Designing a helical minibinder against PET54

This site on PET54, a protein from Saccharomyces cerevisiae, poses a problem of mixed chemistry. Its strands and loops set aromatic and aliphatic side chains among acids and bases, so a binder must cover greasy patches without leaving nearby charges stranded from water or a partner.

The target sequence is: MKASSKAIKLVLDHLKSTGRVLGSVESGNSATISEKTASVNKQQQLQEKKPSVLQYRSYNPYLVKEDFLSILPENLYKKRGQFTNELDFQLMKVRDPKYFQFKDQYYLFFNDYNSLTEYIKLTKHSRINKIRVKMTPLAQPLPTLLTKLQRYSKNLYNAFRSSEQYFEGLNEKVDVSGEFTTNQLRSILDSVEEIENKSVLVWNIPTKLRSHDILNYFWFYNIRSSFKIYWDDEMKRNLRFISFENSHDAYRFKRNYHGLLAKELLTLSEKGDAADYSLEMDDSKILIEHLSE

The starting binder, 102 residues long, is: SDEVRYLLERARFLLMYAQWLIRFAEYLADQGDYEDAIELFNEALEILEKALDLLDQARKKAEELGDPSLAEKIRDLMKEAREKLEEAEELIQRAEQMLKEK

Structure prediction before any mutation:
């Protein structure tokens, strides 16, 4: 008999509704924090037109575009899994720009506001995984949204290239030059999707392993870059970014190593030298998140 | 100050890790893997306890520096983190009950 996932989901939904701790950590009081939440009717109403973007809040990081398409009425035309232009959208899992952590929300980017309004109307009473959807038009004005997404895109691109570019780029000011257009937005989204498909976040690879060691241990995965984004020496926990030359290797890497004990990973990929590391390893599990999944 | 900022940054990182652990443990519990889910929930509790300890240290330092506004904001974060910790404890109890019924 399966566990009562309903009871677990109810508690997790409560944790998510009180997830202000995580949202506060993300938006904290540091001088570098952008204003991600605007209270009522401020700058965005006085500046620019609203972008054609819906926000969907969910603790579930595994939603894909089909989850948002499947809640549309079946009488809409879908051919071979294709969607009409009027309701076409691009899905983005929203992540913080420094640690690339899921922010319990998704953006649906529509071509125009009429499409956004029609989607809300058609999904007003729908459910995703038995949870009633609440699709909310994003209140941020387009320039603010573009700046936010450009910061994320640049940090991600820099991480995809190298640790040096990532860390040097954290303090660089982001220029959103030129017009604030939907073509500019689409270009950012396409670039992000391409890189996310080839990238993973990995918890708990032994902190003593350097990027060179990672490349040697995983030589047949075509790793492009690998580095620690953050680590805590006392707790012996770290977060590593790993990018690959192709998405197949990123998926395969997760499939093969997610959930393994750190010491078992070393014995699977090494000879004599790995044994020295395994004697020092705690029993932490390697936990892998693929950025596009 | 630099020390308060450092403590807050560490706490923020640990809170993000705990949230990731909870999400993955929920996924495992939904698949019926209650033993693994309980293990990850327990690690999340350990991480939350450490994050609370760091936040408490940051609050004390903010008070010593005469910044009561910052100290109050840190207390609010601690309250929210404690509530999440208590709810994670409930998740563990429910997963343990499900394991026994299996």
């Amino acid at each position: 008999m399966k566990a009562s996932s309903k009871a677990i989901k109810l508690v997790l939904d409560h944790l998510k509704s009180t997830g202000r701790v995580l949202g506060s950590v993300e938006s904290g009081n540091s001088a570098t924090i952008s204003e991600k939440t605007a209270s009522v009717n401020k700058q965005q109403q006085l500046q620019e037109k609203k972008p054609s973007v819906l926000q969907y809040r969910s603790y579930n990081p595994y939603l894909v575009k089909e989850d948002f398409l499947s809640i549309l009425p079946e009488n809409l035309y879908k051919k071979r899994g294709q969607f009409t232009n009027e309701l076409d959208f691009q899905l983005m899992k929203v992540r913080d720009p420094k640690y690339f952590q899921f922010k319990d929300q998704y953006y649906l980017f529509f071509n125009d506001y009429n499409s956004l309004t029609e989607y809300i109307k058609l999904t007003k009473h729908s459910r995703i995984n038995k949870i009633r959807v609440k699709m909310t038009p994003l209140a941020q004005p387009l320039p603010t949204l573009l700046t936010k997404l450009q910061r994320y895109s640049k940090n991600l691109y820099n991480a995809f290239r190298s640790s040096e570019q990532y860390f040097e780029g954290l303090n660089e000011k982001v220029d959103v030059s030129g017009e604030f257009t939907t073509n500019q937005l689409r270009s950012i989204l396409d670039s992000v999707e391409e890189i996310e498909n080839k990238s993973v976040l990995v918890w708990n690879i032994p902190t003593k392993l350097r990027s060179h060691d990672i490349l040697n241990y995983f030589w047949f995965y075509n790793i492009r870059s690998s580095f620690k984004i953050y680590w805590d020496d006392e707790m012996k926990r770290n977060l590593r970014f790993i990018s690959f030359e192709n998405s197949h290797d990123a998926y395969r890497f997760k499939r093969n190593y997610h959930g393994l004990l750190a010491k078992e990973l070393l014995t699977l990929s090494e000879k004599g030298d790995a044994a020295d590391y395994s004697l020092e390893m705690d029993d932490s599990k390697i936990l892998i998140e693929h950025l596009s999944e | 100050s630099d020390e308060v900022r450092y403590l807050l940054e560490r706490a923020r990182f640990l809170l993000m890790y705990a949230q990731w652990l909870i999400r993955f443990a929920e996924y495992l519990a939904d698949q019926g893997d209650y033993e693994d889910a309980i293990e990850l929930f327990n690690e999340a509790l350990e991480i939350l306890e450490k994050a609370l300890d760091l936040l408490d240290q940051a609050r004390k330092k903010a008070e010593e520096l005469g910044d009561p506004s910052l100290a109050e904001k840190i207390r609010d974060l601690m309250k929210e983190a404690r509530e999440k910790l208590e709810e994670a404890e409930e998740l563990i109890q429910r997963a343990e009950q499900m394991l026994k019924e299996k």

Every structure here is predicted, and each verdict on binding comes from computation on its interface, not from measurement. Each trial mutates the template, meaning the best design so far, and is compared with it.

1. What happens with M to F at position 16 and E to F at position 87? The binder's M16, on helix 1, rests against target Y99 and Q101, while its E87, on helix 3, has no lasting partner. The pair is predicted to stabilize the complex and enters the template. In a shifted pose, F16 keeps both neighbours and adds target D96, which also forms a salt bridge with binder R12. F87 only grazes target Y59. A ring at position 16 may cover the target loop more fully, but neither mutation is tested alone.

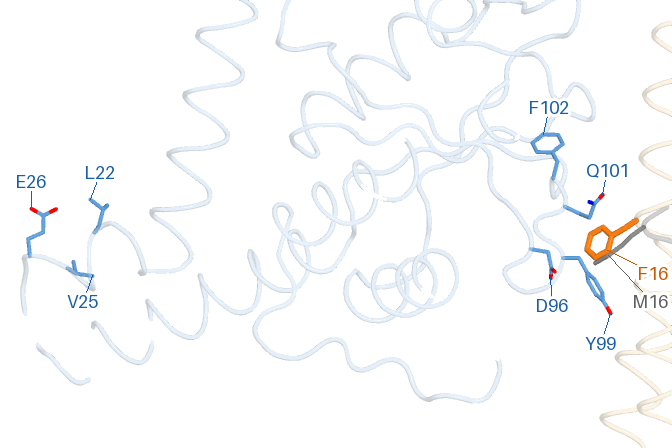
M to F at position 16 is shown near target D96, Y99 and Q101, with the old side chain gray, the new one orange and target residues blue. These views use one predicted model apiece and draw its polar contacts as dashes; the text goes by what most predictions agree on, which may be fewer bonds.

2. How does the template respond to R to Y at position 12, D to T at position 36 and F to E at position 87? Beforehand, R12 on helix 1 pairs with target D96, D36 on helix 2 has no regular contact, and F87 grazes target Y59. Predicted binding is weaker, so the template stands. The binder moves, placing Y12 against target I8, L12 and Y99 and E87 just within reach of target K2, while T36 stays free. Losing the salt bridge may contribute, as may losing the ring at position 87.

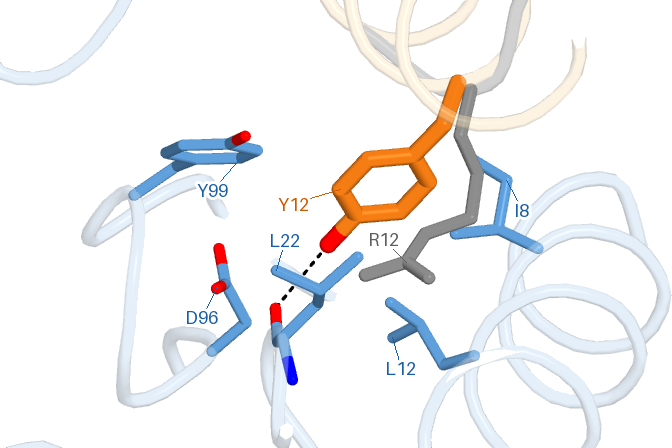
R to Y at position 12 appears near target I8, L12, D96 and Y99, with the old binder laid onto the new pose.

3. What if R to H at position 23 accompanies D to T at position 36 and F to E at position 87? On helix 1, R23 bridges to target D104, lies against P61 and F102, and hydrogen-bonds to the backbone of Y59. This design ranks worse and is set aside. H23 retains target Y59 and P61 but loses F102 and D104, while T36 brushes target K285 and E87 is unpaired. Histidine probably lacks the reach and charge for the bridge, although the other mutations cloud that reading.

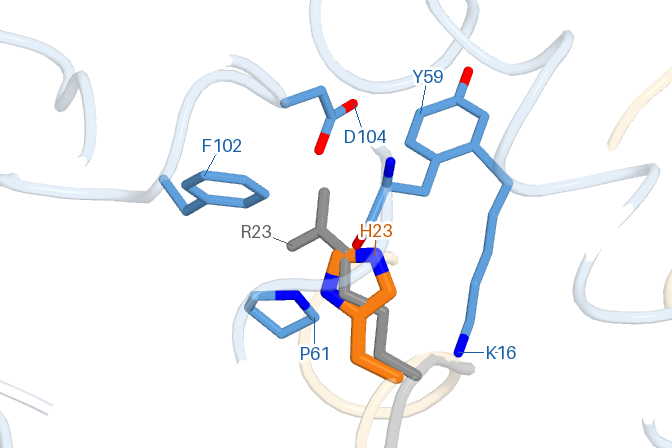
R to H at position 23 appears near target Y59, P61, F102 and D104, with the old binder overlaid on the new pose.

4. What follows from F to L at position 24, again with D to T at position 36 and F to E at position 87? The helix 1 ring of F24 covers target H258, G259, K285 and L287. The combination is predicted to destabilize the complex and is dropped. L24 merely skims target Y62, H258 and L287, suggesting that it is too small for this patch. However, trials 2 to 4 share two mutations, which could account for part or all of each setback.

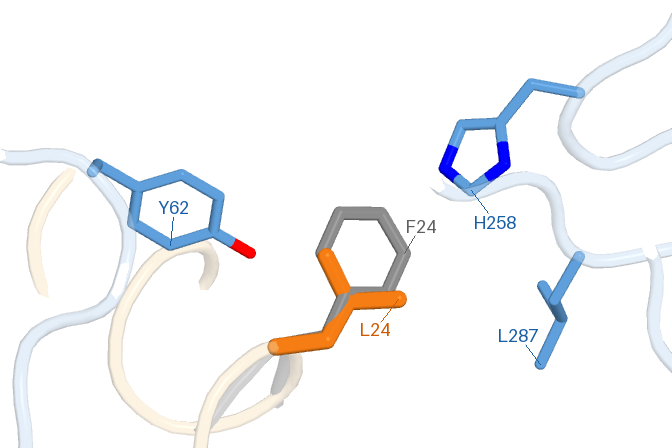
F to L at position 24 is drawn with target Y62, H258 and L287, the old binder laid onto the new pose.

5. What comes of Y to R at position 6, Y to E at position 27, D to T at position 36 and M to K at position 98? The old residues, spread over all three helices, make no consistent contact with the target. Predicted binding is stronger, and all four mutations are carried forward. E27 hydrogen-bonds to target Y62, T36 brushes target K285, and R6 and K98 remain unengaged. The pose also shifts, bringing binder F87 onto target V11 and L15. The new bond or that packing could help, but the credit cannot be divided.

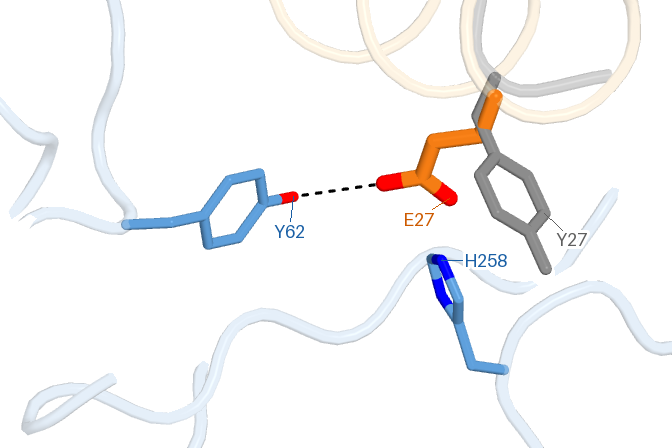
Y to E at position 27 is drawn with target Y62 and H258, the old binder overlaid on the new pose.

6. What does L to W at position 21 do? This helix 1 leucine makes only glancing contact with target L287. The mutant ranks worse, and the leucine stays. W21 does settle against L287, but the binder shifts, separating its F16 from target W203, its F24 from target H258, and the ring of its Y17 from target N204. The bulky indole seems to gain local contact at its neighbours' expense.

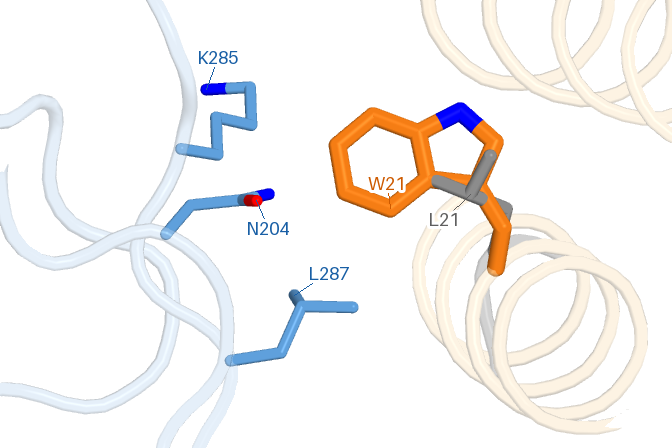
L to W at position 21 is shown beside target N204, K285 and L287.

7. How does R to H at position 12 fare on its own? The arginine forms a salt bridge with target D96. Predicted binding is about the same, leaving the template as it is. H12 finds no lasting partner, while in the altered pose binder K84 pairs with target D104 and binder E26 hydrogen-bonds to target Y59. Either the D96 bridge is worth little or these gains offset it, so its loss alone is a doubtful explanation for trial 2.

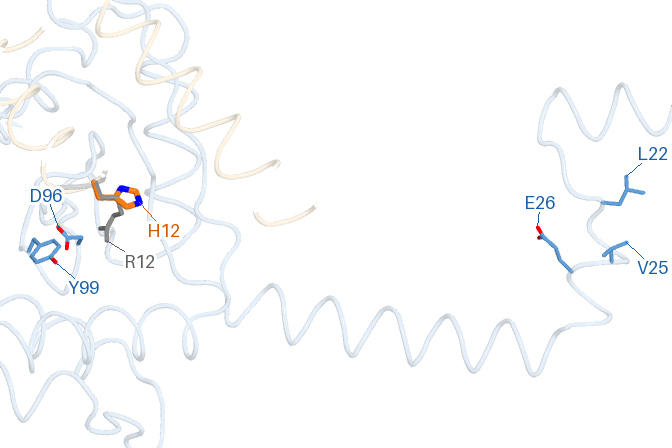
R to H at position 12 is shown with target residues including D96 and Y99.

8. What is the effect of F to Y at position 16 with T to E at position 36? F16 sits against target Y99, Q101 and W203, and T36 just reaches target K285. The design ranks about level with the template and is not adopted. Y16 keeps target Q101 and W203 but leaves Y99, and E36 forms a salt bridge with target K285. Hydrogen bonds from binder W20 and E27 disappear, perhaps cancelling any gain.

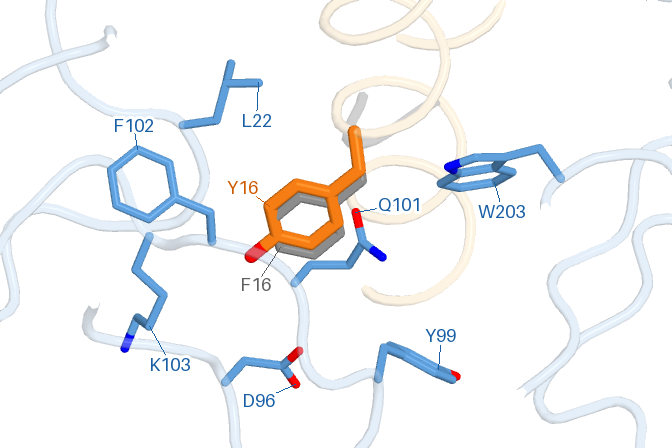
F to Y at position 16 is shown among target Y99, Q101, F102 and W203.

9. What about F to L at position 87, E to Q at position 90 and L to R at position 91? Of these helix 3 residues, only F87 engages the target, at V11, L12 and L15. Predicted binding hardly changes, and the template is retained. None of the new side chains holds a contact, which suggests that the packing of F87 contributes little.

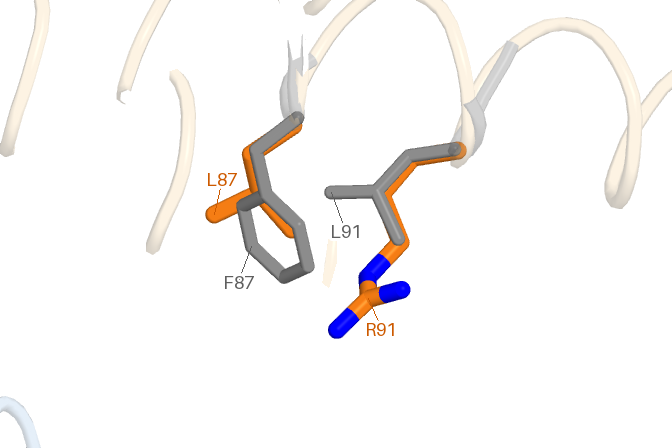
F to L at position 87 and L to R at position 91 appear with the old binder laid onto the new pose and no target residue close enough to draw.

10. What happens when F to Y at position 16 comes with K to R at position 84? F16 still lies against target Y99, Q101 and W203, while K84 on helix 3 skims target Y59. This pair is predicted to stabilize the complex, and both mutations join the template. In a new pose, Y16 contacts target Q101 and F102 and hydrogen-bonds to E289 and the F102 backbone. R84 bridges to target D104. The same tyrosine makes no hydrogen bonds in trial 8, so the arginine may favor a pose that satisfies its hydroxyl, though neither mutation is isolated.

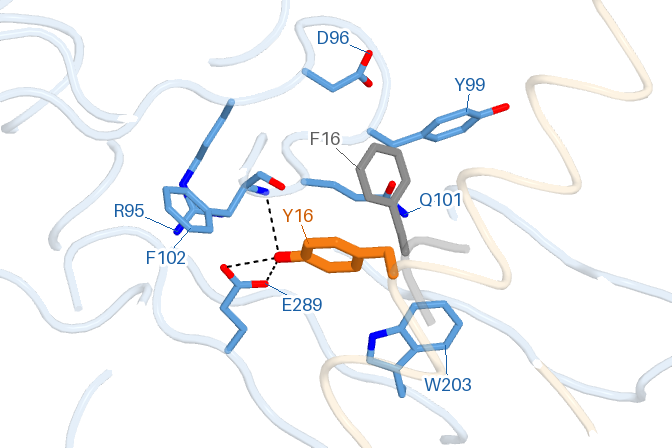
F to Y at position 16 is shown among target Q101, F102, W203 and E289.

11. How does F to L at position 87 behave alone? In the current template, F87 has no persistent target contact. The ranking is essentially unchanged, so F87 remains. L87 is equally unengaged, consistent with a peripheral position that accepts either hydrophobic side chain.

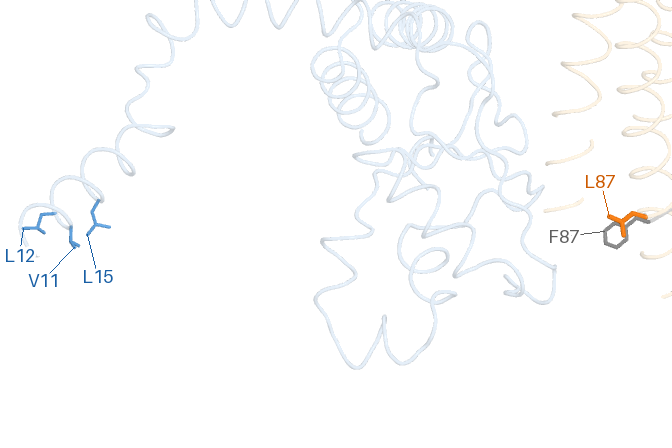
F to L at position 87 is drawn with target V11, L12 and L15.

12. What results from E to I at position 9? This helix 1 glutamate forms a salt bridge with target K98, and it both touches and hydrogen-bonds to target Y99. Predicted binding is weaker, and the glutamate is kept. I9 only brushes target Y230, and as the pose shifts, binder W20 leaves target P61 and Y62. Isoleucine offers neither charge nor a hydrogen-bond acceptor, so the mutation probably removes a polar anchor.

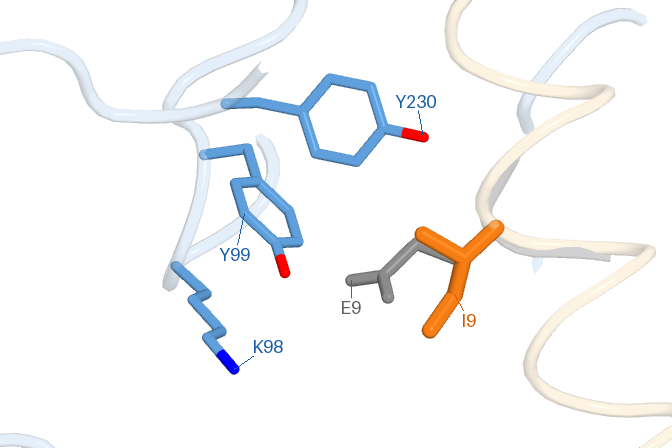
E to I at position 9 is shown beside target K98, Y99 and Y230.

13. Where do R to H at position 12, T to E at position 36 and F to L at position 87 lead together? R12 now grazes target Q101, T36 grazes target K285, and F87 is free. The design ranks much the same, and the template holds. With the binder repositioned, H12 hydrogen-bonds to target H14, Q101 and the D13 backbone, E36 pairs with target K285, and L87 stays free. These added contacts do not explain the flat result.

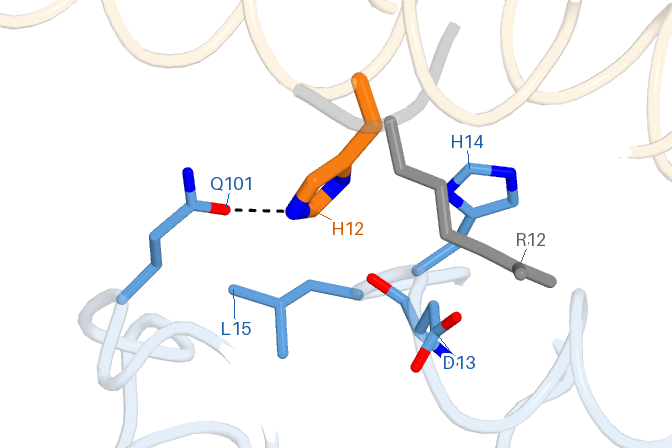
R to H at position 12 is shown with target D13, H14, L15 and Q101.

14. What does T to E at position 36 do alongside L to E at position 77? T36 lightly touches target K285, and L77 on helix 3 has no regular partner. Predicted stability is about unchanged, and neither mutation is kept. E36 again bridges to target K285, while E77 makes no lasting contact. The bridge accompanies no gain in trials 8, 13 or 14, perhaps because pairing these charges barely repays their lost contact with water.

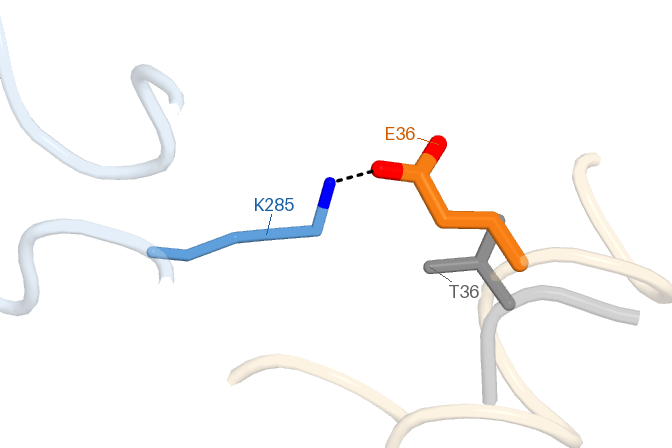
T to E at position 36 is shown beside target K285.

The best design is the template from trial 10. It ranks far better than the start, and its interface is predicted with moderate confidence. It differs from the start in carrying R6, Y16, E27, T36, R84, F87 and K98.

Its sequence is: SDEVRRLLERARFLLYYAQWLIRFAEELADQGDYETAIELFNEALEILEKALDLLDQARKKAEELGDPSLAEKIRDLMKEARERLEFAEELIQRAEQKLKEK

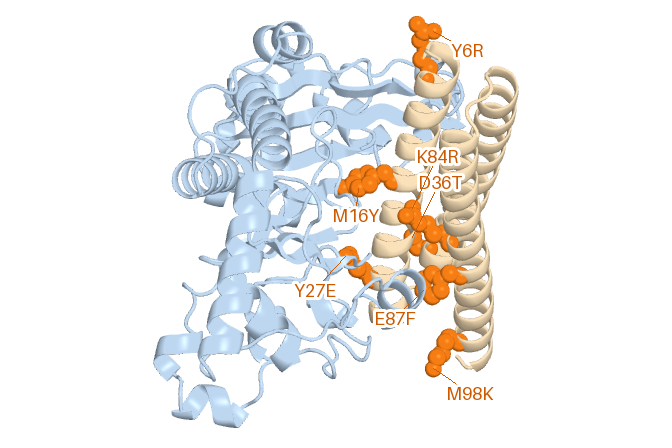
The whole final complex is shown with the target pale blue, the binder pale orange and side chains that differ from the start as orange spheres.

The predictions favor a binder whose first helix presents an aromatic face. Binder F13 and Y17 lie against target W203, binder W20 meets target P61, Y62 and E289, and binder F24 covers target H258, G259 and L287. Position 16 suits a ring, with tyrosine favored in combination with R84, where its hydroxyl finds partners. Positions 13, 17 and 20 are never mutated, so their importance rests on modelled contacts alone.

Around that face, the models favor complementary charges. The clearest case is binder E9 opposite target K98. Binder R10 also pairs with target D232 and E234, binder E43 with target R237, binder K50 with target E234, and binder R84 with target D104.

The predictions argue against isoleucine at position 9 and tryptophan at position 21. Less certainly, because the mutations come in groups, they disfavor tyrosine at position 12, shortening R23 or F24, and returning position 87 to glutamate. Extra polar contacts from positions 12 and 36 bring no clear predicted gain.